The target is a carrier domain-containing protein from Actinomycetes, and the binder is an antibody Fv, with each chain numbered sequentially from its first residue.

Target sequence: MTAEQTSEVAPVSAESVEAALLGFLGERVSTDITPDQDLFGSGLVSSMFAMQLVVHLEETYDIAIIGPELKLDNFRTVQSMTALVLRLRQAAGPVSGA

Starting design: VH: QVQLQQSGAELVRPGTSVKISCKASGYLPPNSIIGWVKQRPGHGLEWIGDIQRASGKTNYNEKFKGKATLTADTSSSTAYMQLSSLTSEDSAVYFCATLLKLTWYWGQGTTLTVSS VL: DIQMTQSSSSFSVSLGDRTTITCKASEDVELFVAWFQQKPGNAPRLLISGASHLQTGVPSRFSGSGSGKDYTLSITSLQTEDVATYYCQQLVGEPFTFGGGTKLEIK

Co-folded model of the target and the binder:
């Protein structure tokens, strides 16, 4: 029996998504970011960088961001992106109970 | 590299139905959609509707409700559009398309000719 | 439904000139606008996503801009291969509607 170390997408939690996003954004901006900080109004993230966030979230969490979910408000804070990811992982059908 | 492969051209009589397939190769997330677009000769592009692959949830342009029925078979990575009660107004090229990473991937198109 | 309006159905433009194609949405679409080029017999080709993000392999003479309800595709230094019909599309709400198209022709 081979050890089954399949690369199943690990259960995502609000804490893990939030931490990953704070890390990702911290590499790209020069200041500490809080989960509730308005990234666009503060000038930390441009609207064009938001397009890169769409691709990043899709790749990282195996989701498609389309239609009504494709709103700038969903990318305005780390909290809103975390909520978006959790919502879309749930809509993609049952993965694992998280 | 996502690619969408559509079934071949159809020549059918008025009043019949036709089913057009769209097979995806390459990886798509389960919650991705397959959209369908109509283009009559000399006319622009019309969004018919879309289906979310995993859930089967559909959204139709009101103009095409009752005309188009969208289904998906996740196990074969194939989406289908059935057009019913065909008339000459249904003669068009039909495209399937999907959006991933802000990039649209289009099928090659399926020409439908409805002729008496 | 969100309506997308391209006010001009066609333009005749000289080689090397700059042209712009405009698209107006009936509602704020928050930069989620795509621009397509279509030549007869082919599927549409994506040029611009997110109002201004140029797709890989699309010449830099194409650019997009706009915000809110008003969006523009610009082509500088027009080439013969740019003869096509151009469509905008909103991605905010189903149905994902297109503009009526603008056909570019060389004078």

The structures and the binding outcomes described here all come from a structure prediction model, and none has been measured.

The first variant carries a single heavy-chain substitution, K101R, in CDR-H3. Predicted binding is unchanged, so the starting design remains the best design so far. Heavy-chain Lys101 lies against target Val55 and Glu59, forms a salt bridge with Glu59, and hydrogen-bonds through its backbone to Glu58. Arg101 keeps all of this except the salt bridge. A likely reason for the tie is that arginine preserves the positive charge beside two acidic target residues.

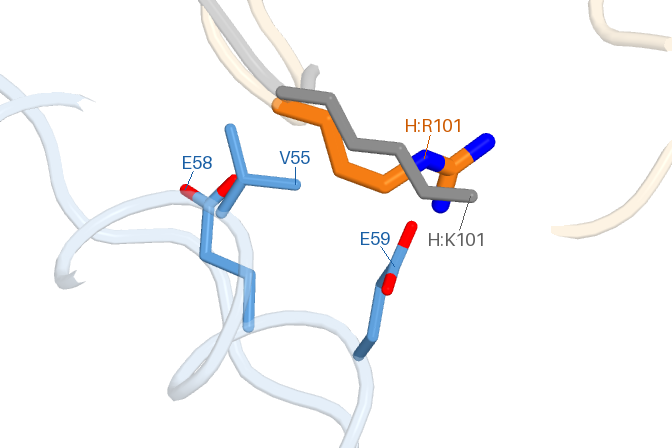
Heavy-chain K101R beside target Val55, Glu58 and Glu59, with the old side chain in gray, the new one in orange and the target's residues in blue. Dashes in these pictures mark polar contacts in a single prediction; the text counts only contacts that most of the models share.

The next variant makes the heavy-chain substitution N31Y in CDR-H1. Predicted binding is much reduced, and the substitution is dropped. The Asn31 side chain hydrogen-bonds to the backbone of target Ala64 and sits against Ala64 and Ala92. Tyr31 gives up those contacts for Asp62 and Ile63, and the whole pose shifts: heavy-chain Tyr27 loses its hydrogen bond and packing to Asp62, and heavy-chain Pro29 also leaves Asp62. Tyrosine is probably too large for the space that asparagine fills.

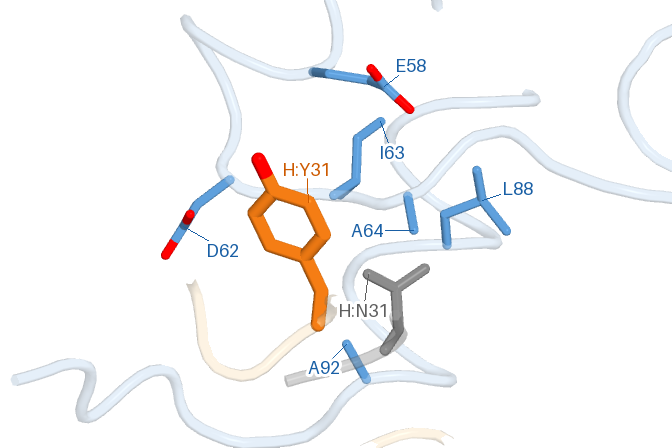
Heavy-chain N31Y, shown with target Asp62, Ile63, Ala64 and Ala92 among the surrounding residues.

Four substitutions come together in the next variant: heavy-chain P30T/I33E and light-chain E94N/F96E. It is expected to be a weaker binder than the best design so far, which stands. Thr30 exchanges proline's packing on target Ala92 for a hydrogen bond to that residue's backbone. Glu33 still lies against target Ile66, as Ile33 does, while light-chain Glu96 only grazes Gly67, where Phe96 packs. Position 94 keeps its slight contact with Pro68. Placing a charge against greasy Ile66 may be part of the cost, but the four effects cannot be separated.

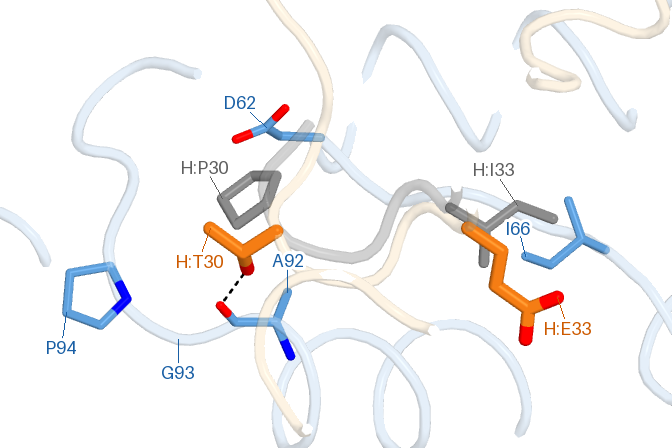
Heavy-chain P30T and I33E near target Asp62, Ile66 and Ala92.

Another four-part variant combines heavy-chain P30V/Q52L/L102Y with light-chain F32Y. Predicted binding is much reduced, and none of the four is kept. In the best design so far, Pro30 meets target Ala92, Leu102 sits on Met51 and Val54, and light-chain Phe32 covers Met51, Leu70, Lys71 and Leu72; Gln52 has no lasting contact. The model does not settle on a reliable placement for the variant, so there are no new contacts to compare and no way to say which substitution does the damage.

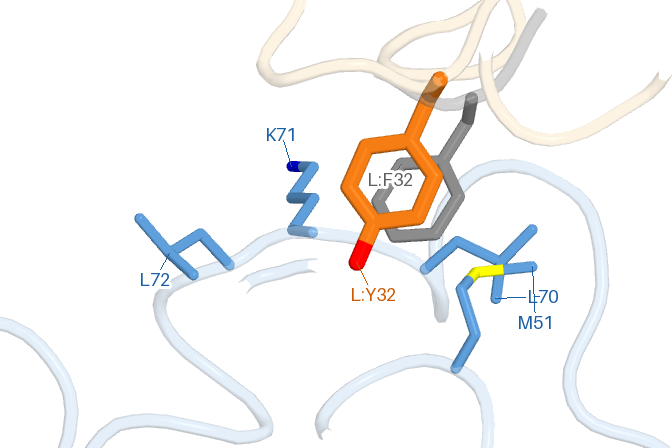
Light-chain F32Y beside target Met51, Leu70, Lys71 and Leu72.

Heavy-chain Y27K, in CDR-H1, is tried alone. Predicted binding is unchanged, and the tyrosine stays. Tyr27 hydrogen-bonds to target Asp62 and packs against it, whereas Lys27 makes no lasting contact with the target. The lost contacts would suggest a penalty, yet none appears. One inference is that lysine's positive charge, in the neighborhood of an acidic residue, makes up for them.

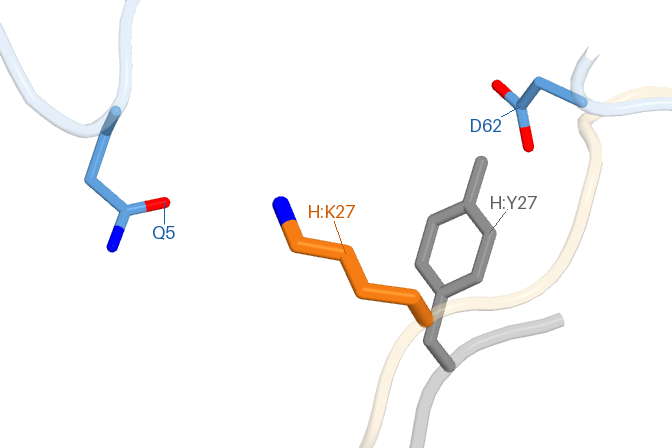
Heavy-chain Y27K with target Gln5 and Asp62.

The next variant pairs two light-chain substitutions, L31R in CDR-L1 and F96L in CDR-L3. It is expected to be a much weaker binder, and neither change is retained. Leu31 has only slight contact with target Ser47 and Leu72; Arg31 gains a hydrogen bond to Ser47. Leu96 merely brushes Gly67, which Phe96 packs against. The pose also shifts, bringing light-chain Glu94 onto Pro68. The smaller, non-aromatic side chain at 96 may cover glycine less well, though the pair leaves the blame undivided.

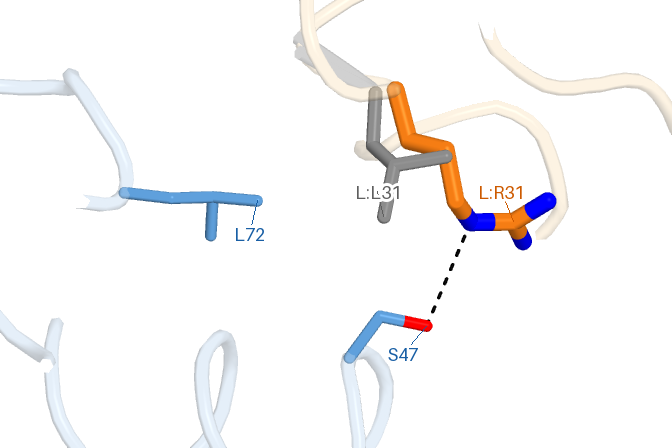
Light-chain L31R near target Ser47 and Leu72.

Light-chain V92P is a single substitution in CDR-L3. Predicted binding is improved, and Pro92 is carried forward in the new best design so far. The contacts do not explain the gain: valine and proline alike touch target Gly67, Pro68 and Leu70 only lightly. Proline is the more rigid residue, so a steadier loop is a possible reason, but it remains an inference.

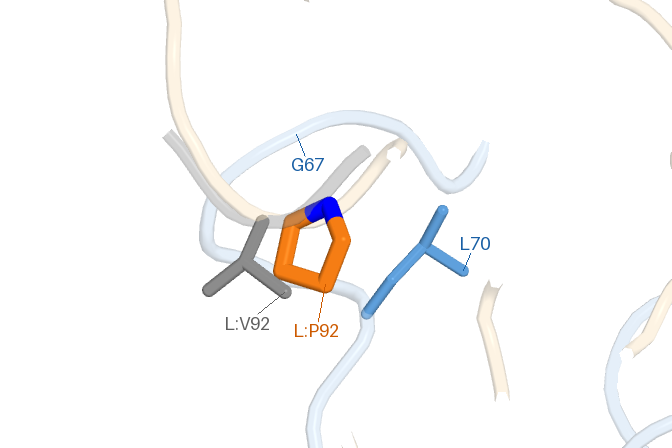
Light-chain V92P beside target Gly67 and Leu70.

Heavy-chain K101R returns, now joined by light-chain P92Q. Predicted binding is reduced, so Lys101 and Pro92 both stay. Arg101 reproduces every contact of the lysine, including the salt bridge with target Glu59. Gln92 gains a hydrogen bond to the backbone of Leu70, but neighboring light-chain Leu91 loses its packing on that same residue. Since K101R alone is neutral in the starting design, suspicion falls on P92Q, perhaps because a polar hydrogen bond is a poor exchange for buried greasy contact.

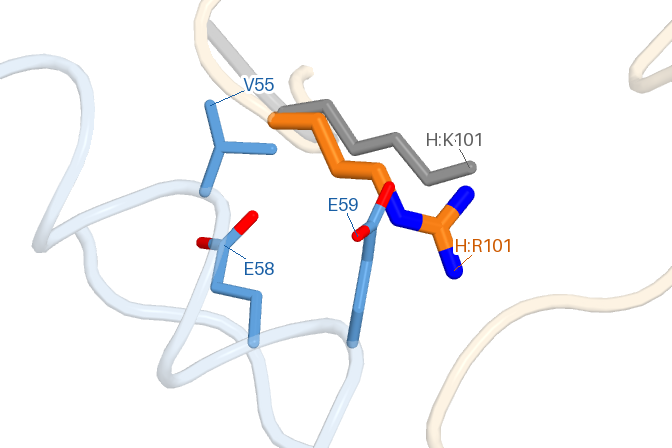
Heavy-chain K101R with target Val55, Glu58 and Glu59, in the variant that also carries light-chain P92Q.

The next variant joins heavy-chain L99T, in CDR-H3, to light-chain E30L, in CDR-L1. It is expected to be a weaker binder, and the best design so far is kept. Leu99 packs on target Ile66, which Thr99 scarcely reaches. Glu30 rests on Leu72 and hydrogen-bonds through its side chain to that residue's backbone; Leu30 moves to Lys71 instead, and light-chain Phe32 loses both Lys71 and Leu72. Leucine cannot make a side-chain hydrogen bond, which may matter here, but the loss at position 99 could count as well.

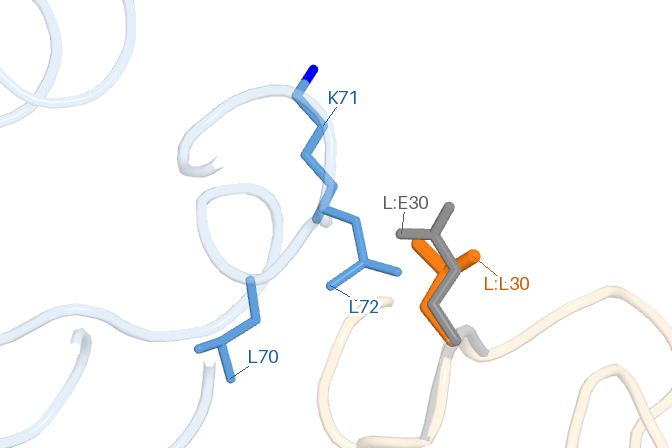
Light-chain E30L near target Leu70, Lys71 and Leu72.

Heavy-chain K101R is now combined with three light-chain substitutions, V29I/L31Y/H53F. Predicted binding is improved, and all four are carried forward. Arg101 keeps its packing on target Val55 and Glu59 and its backbone hydrogen bond to Glu58, without the salt bridge. Light-chain Tyr31 lies against Ser47 and Leu72, where Leu31 sits on Met51. Phe53 has slight contact with Met48 and Gln52 in place of histidine's packing on Met51, and residue 29 has no lasting contact either way. The broad aromatic ring at 31 may help, but the gain belongs to the group.

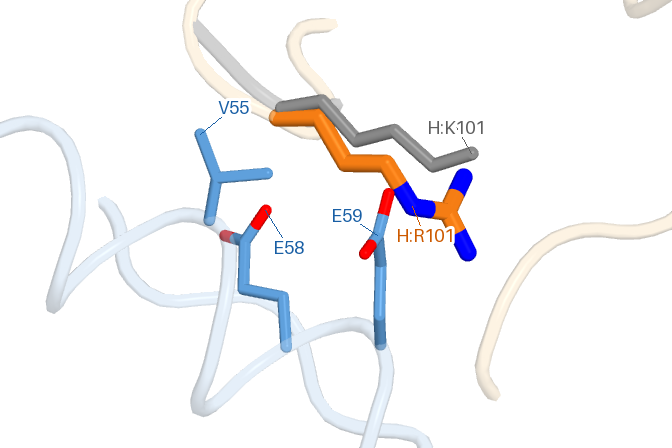
Heavy-chain K101R beside target Val55, Glu58 and Glu59, in the variant that also carries light-chain V29I, L31Y and H53F.

In the next variant, heavy-chain P30L is paired with light-chain P92V, which restores the starting residue at 92. Predicted binding is reduced, and both prolines remain. Leu30 keeps the contact with target Ala92 and adds Val95, so heavy-chain packing actually grows. Val92 touches Gly67, Pro68 and Leu70 as lightly as proline does, but light-chain Leu91 again comes away from Leu70. The result agrees with the earlier gain from V92P, although P30L may share the responsibility.

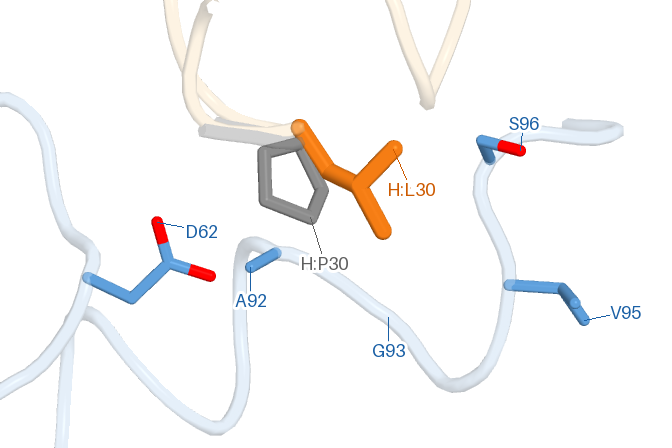
Heavy-chain P30L near target Ala92 and Val95.

Heavy-chain S32A, in CDR-H1, is made together with light-chain A51T, in CDR-L2. Predicted binding is improved, and both join the best design so far. Ala32 has the same faint contact with target Ala64 as Ser32, while Thr51 gains a slight one with Met48. Nearby, light-chain Tyr31 gives up Ser47 for Met48 and Met51, and light-chain Phe32 lets go of Leu72. The aromatic ring of Tyr31 resting on two methionines is a plausible source of the gain, though neither substitution is tested alone.

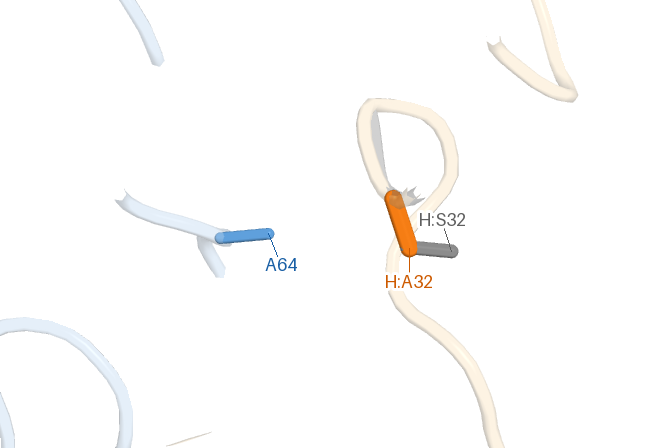
Heavy-chain S32A beside target Ala64.

Light-chain E30Q is a single substitution in CDR-L1. Predicted binding is unchanged, and the glutamate stays. Gln30 keeps both the hydrogen bond to the backbone of target Leu72 and the packing on that residue. The likely lesson is that polarity matters at this position more than negative charge does.

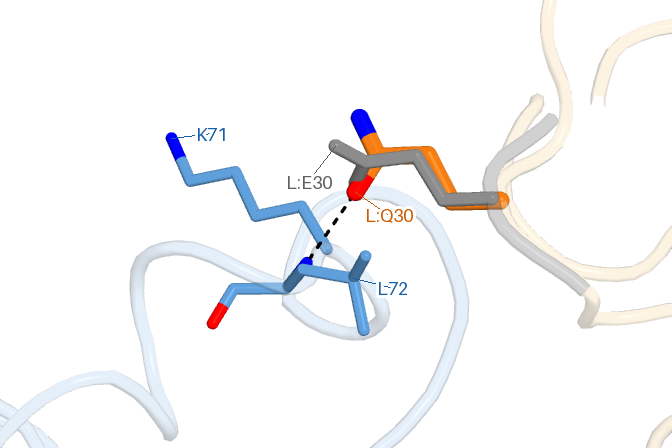
Light-chain E30Q with target Lys71 and Leu72.

Heavy-chain R101P is also made alone. Predicted binding is much reduced, and Arg101 is retained. Arg101 packs on target Val55, Glu58 and Glu59 and hydrogen-bonds through its backbone to Glu58. Pro101 loses that bond and sits on Met51, Val54, Glu58 and Leu70. The rest of the loop rearranges: Leu99 leaves Ile66, while Leu102 gives up Val54 and Leu70 for Val55. The loss of positive charge beside two glutamates is a probable contributor.

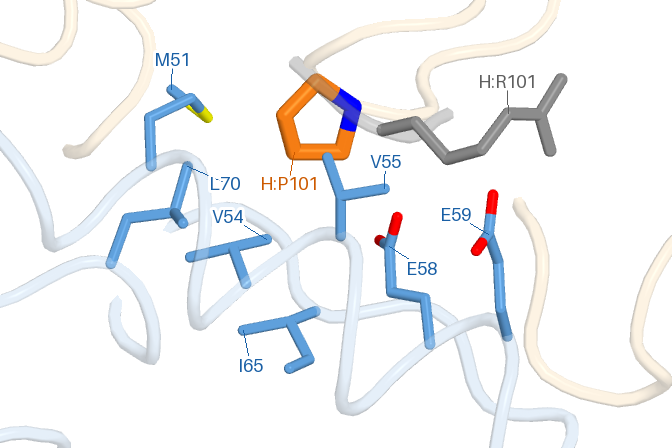
Heavy-chain R101P among target Met51, Val54, Val55, Glu58, Glu59 and Leu70.

The next variant brings together heavy-chain A32S/I33L/R101Y and light-chain G50D. It is expected to be a much weaker binder, and all four are dropped. The model finds no dependable placement for it, so its contacts cannot be read. What is at stake is clear from the best design so far, in which Ile33 packs on target Ile66 and Arg101 lies beside Glu58 and Glu59. Tyrosine at 101 again removes the positive charge, which may contribute, but the other three changes prevent a firm assignment.

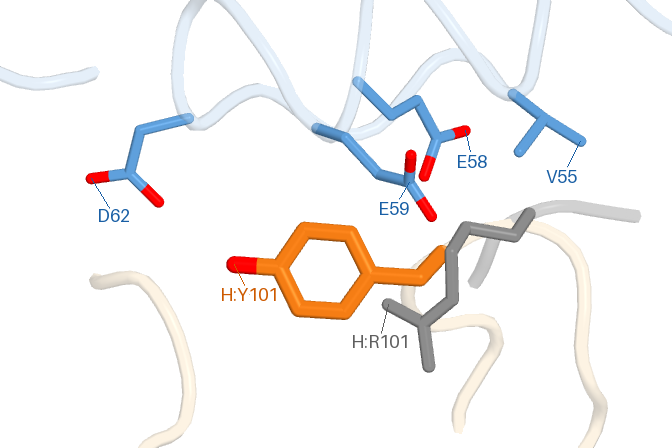
Heavy-chain R101Y near target Val55, Glu58, Glu59 and Asp62, laid onto the earlier design's pose.

Heavy-chain P29G and light-chain P92K are tried together. Predicted binding is much reduced, and both prolines stay. Pro29 packs on target Asp62 and Ile63, and Pro92 lightly touches Gly67, Pro68 and Leu70. The variant's predicted pose is too uncertain to show what replaces these contacts. Glycine has no side chain to pack with, a possible part of the loss, but lysine at 92 may be just as costly.

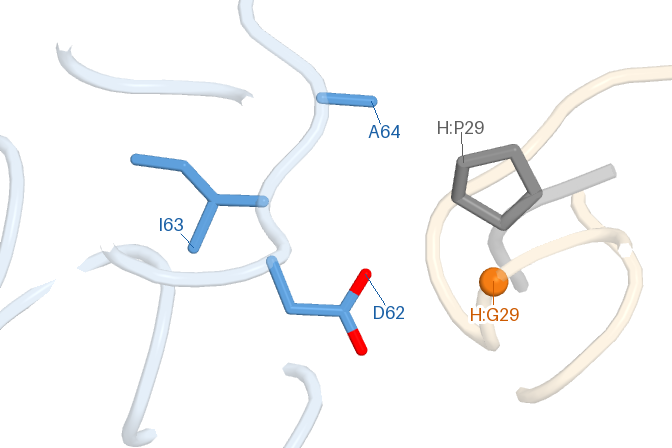
Heavy-chain P29G beside target Asp62, Ile63 and Ala64.

Heavy-chain A32S is combined with light-chain F32W/F53N/P92V. Predicted binding is reduced, and none of the four is adopted. Trp32 looks good by itself, packing on target Met51, Val54, Leu70 and Leu72 and hydrogen-bonding to the backbone of Leu70. Val92 now packs on Lys71, and Ser32 adds only a faint touch on Ile66. Against this, Asn53 hardly meets Met51, where Phe53 covers both Met48 and Met51, and light-chain Tyr31 loses the same two methionines. Swapping an aromatic ring for a small polar group there may be costly, but the changes are not separated.

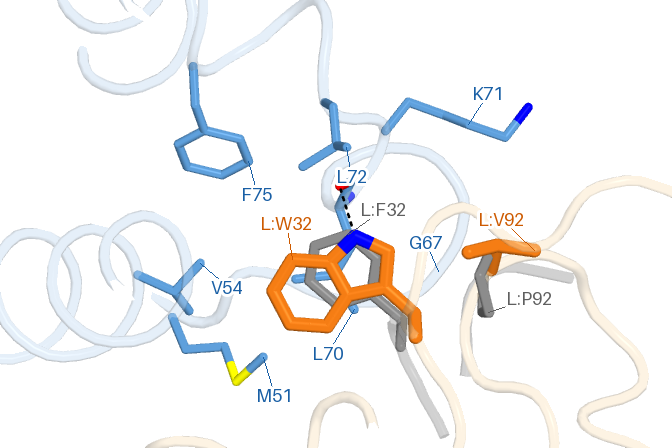
Light-chain F32W and P92V near target Met51, Val54, Leu70, Lys71 and Leu72.

The best design overall is therefore the one completed by heavy-chain S32A and light-chain A51T, which also carries heavy-chain K101R and light-chain V92P, V29I, L31Y and H53F. It is expected to be a much stronger binder than the starting design.

Final design: VH: QVQLQQSGAELVRPGTSVKISCKASGYLPPNAIIGWVKQRPGHGLEWIGDIQRASGKTNYNEKFKGKATLTADTSSSTAYMQLSSLTSEDSAVYFCATLLRLTWYWGQGTTLTVSS VL: DIQMTQSSSSFSVSLGDRTTITCKASEDIEYFVAWFQQKPGNAPRLLISGTSFLQTGVPSRFSGSGSGKDYTLSITSLQTEDVATYYCQQLPGEPFTFGGGTKLEIK

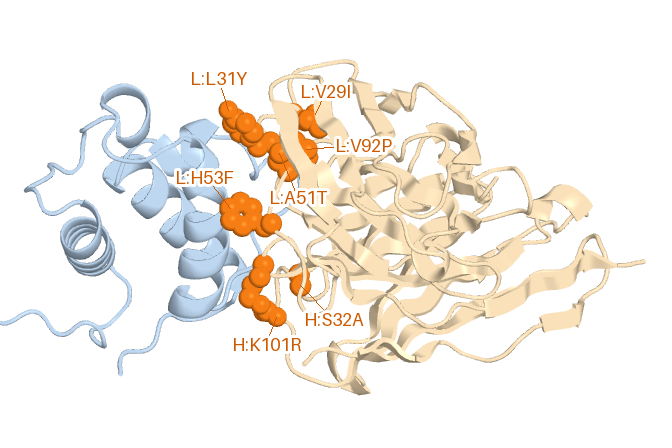
The whole final complex, with the target in pale blue, the binder in pale orange and the side chains that differ from the start as orange spheres.

Taken together, the predictions favor a binder that covers the target's greasy patch, Met48, Met51, Val54, Ile66, Leu70 and Leu72, and places polar or charged groups at its edges. At heavy-chain 101 they favor a positive charge near Glu58 and Glu59: lysine and arginine are interchangeable when compared directly, proline alone is much worse, and tyrosine fails in a group. Heavy-chain 31 favors asparagine, which reaches the backbone of Ala64, over bulky tyrosine. Light-chain 30 wants a side chain that can hydrogen-bond to the backbone of Leu72, and glutamate and glutamine serve equally. Light-chain 92 favors proline, the clearest single gain, though its contacts do not say why.

Other lessons are less certain because the substitutions came in groups. Greasy residues at heavy-chain 33, 99 and 102, and aromatic ones at light-chain 31, 32, 53 and 96, all belong to the best design, and variants that alter them mostly fare worse, but always in company. The prolines at heavy-chain 29 and 30 are likewise best left alone until tested singly. Heavy-chain 27 appears tolerant, since lysine matches tyrosine there. What to avoid, on these predictions, is bulk at heavy-chain 31, loss of charge at heavy-chain 101, and trust in an added hydrogen bond or contact by itself, since several variants gain one and are still expected to bind less well.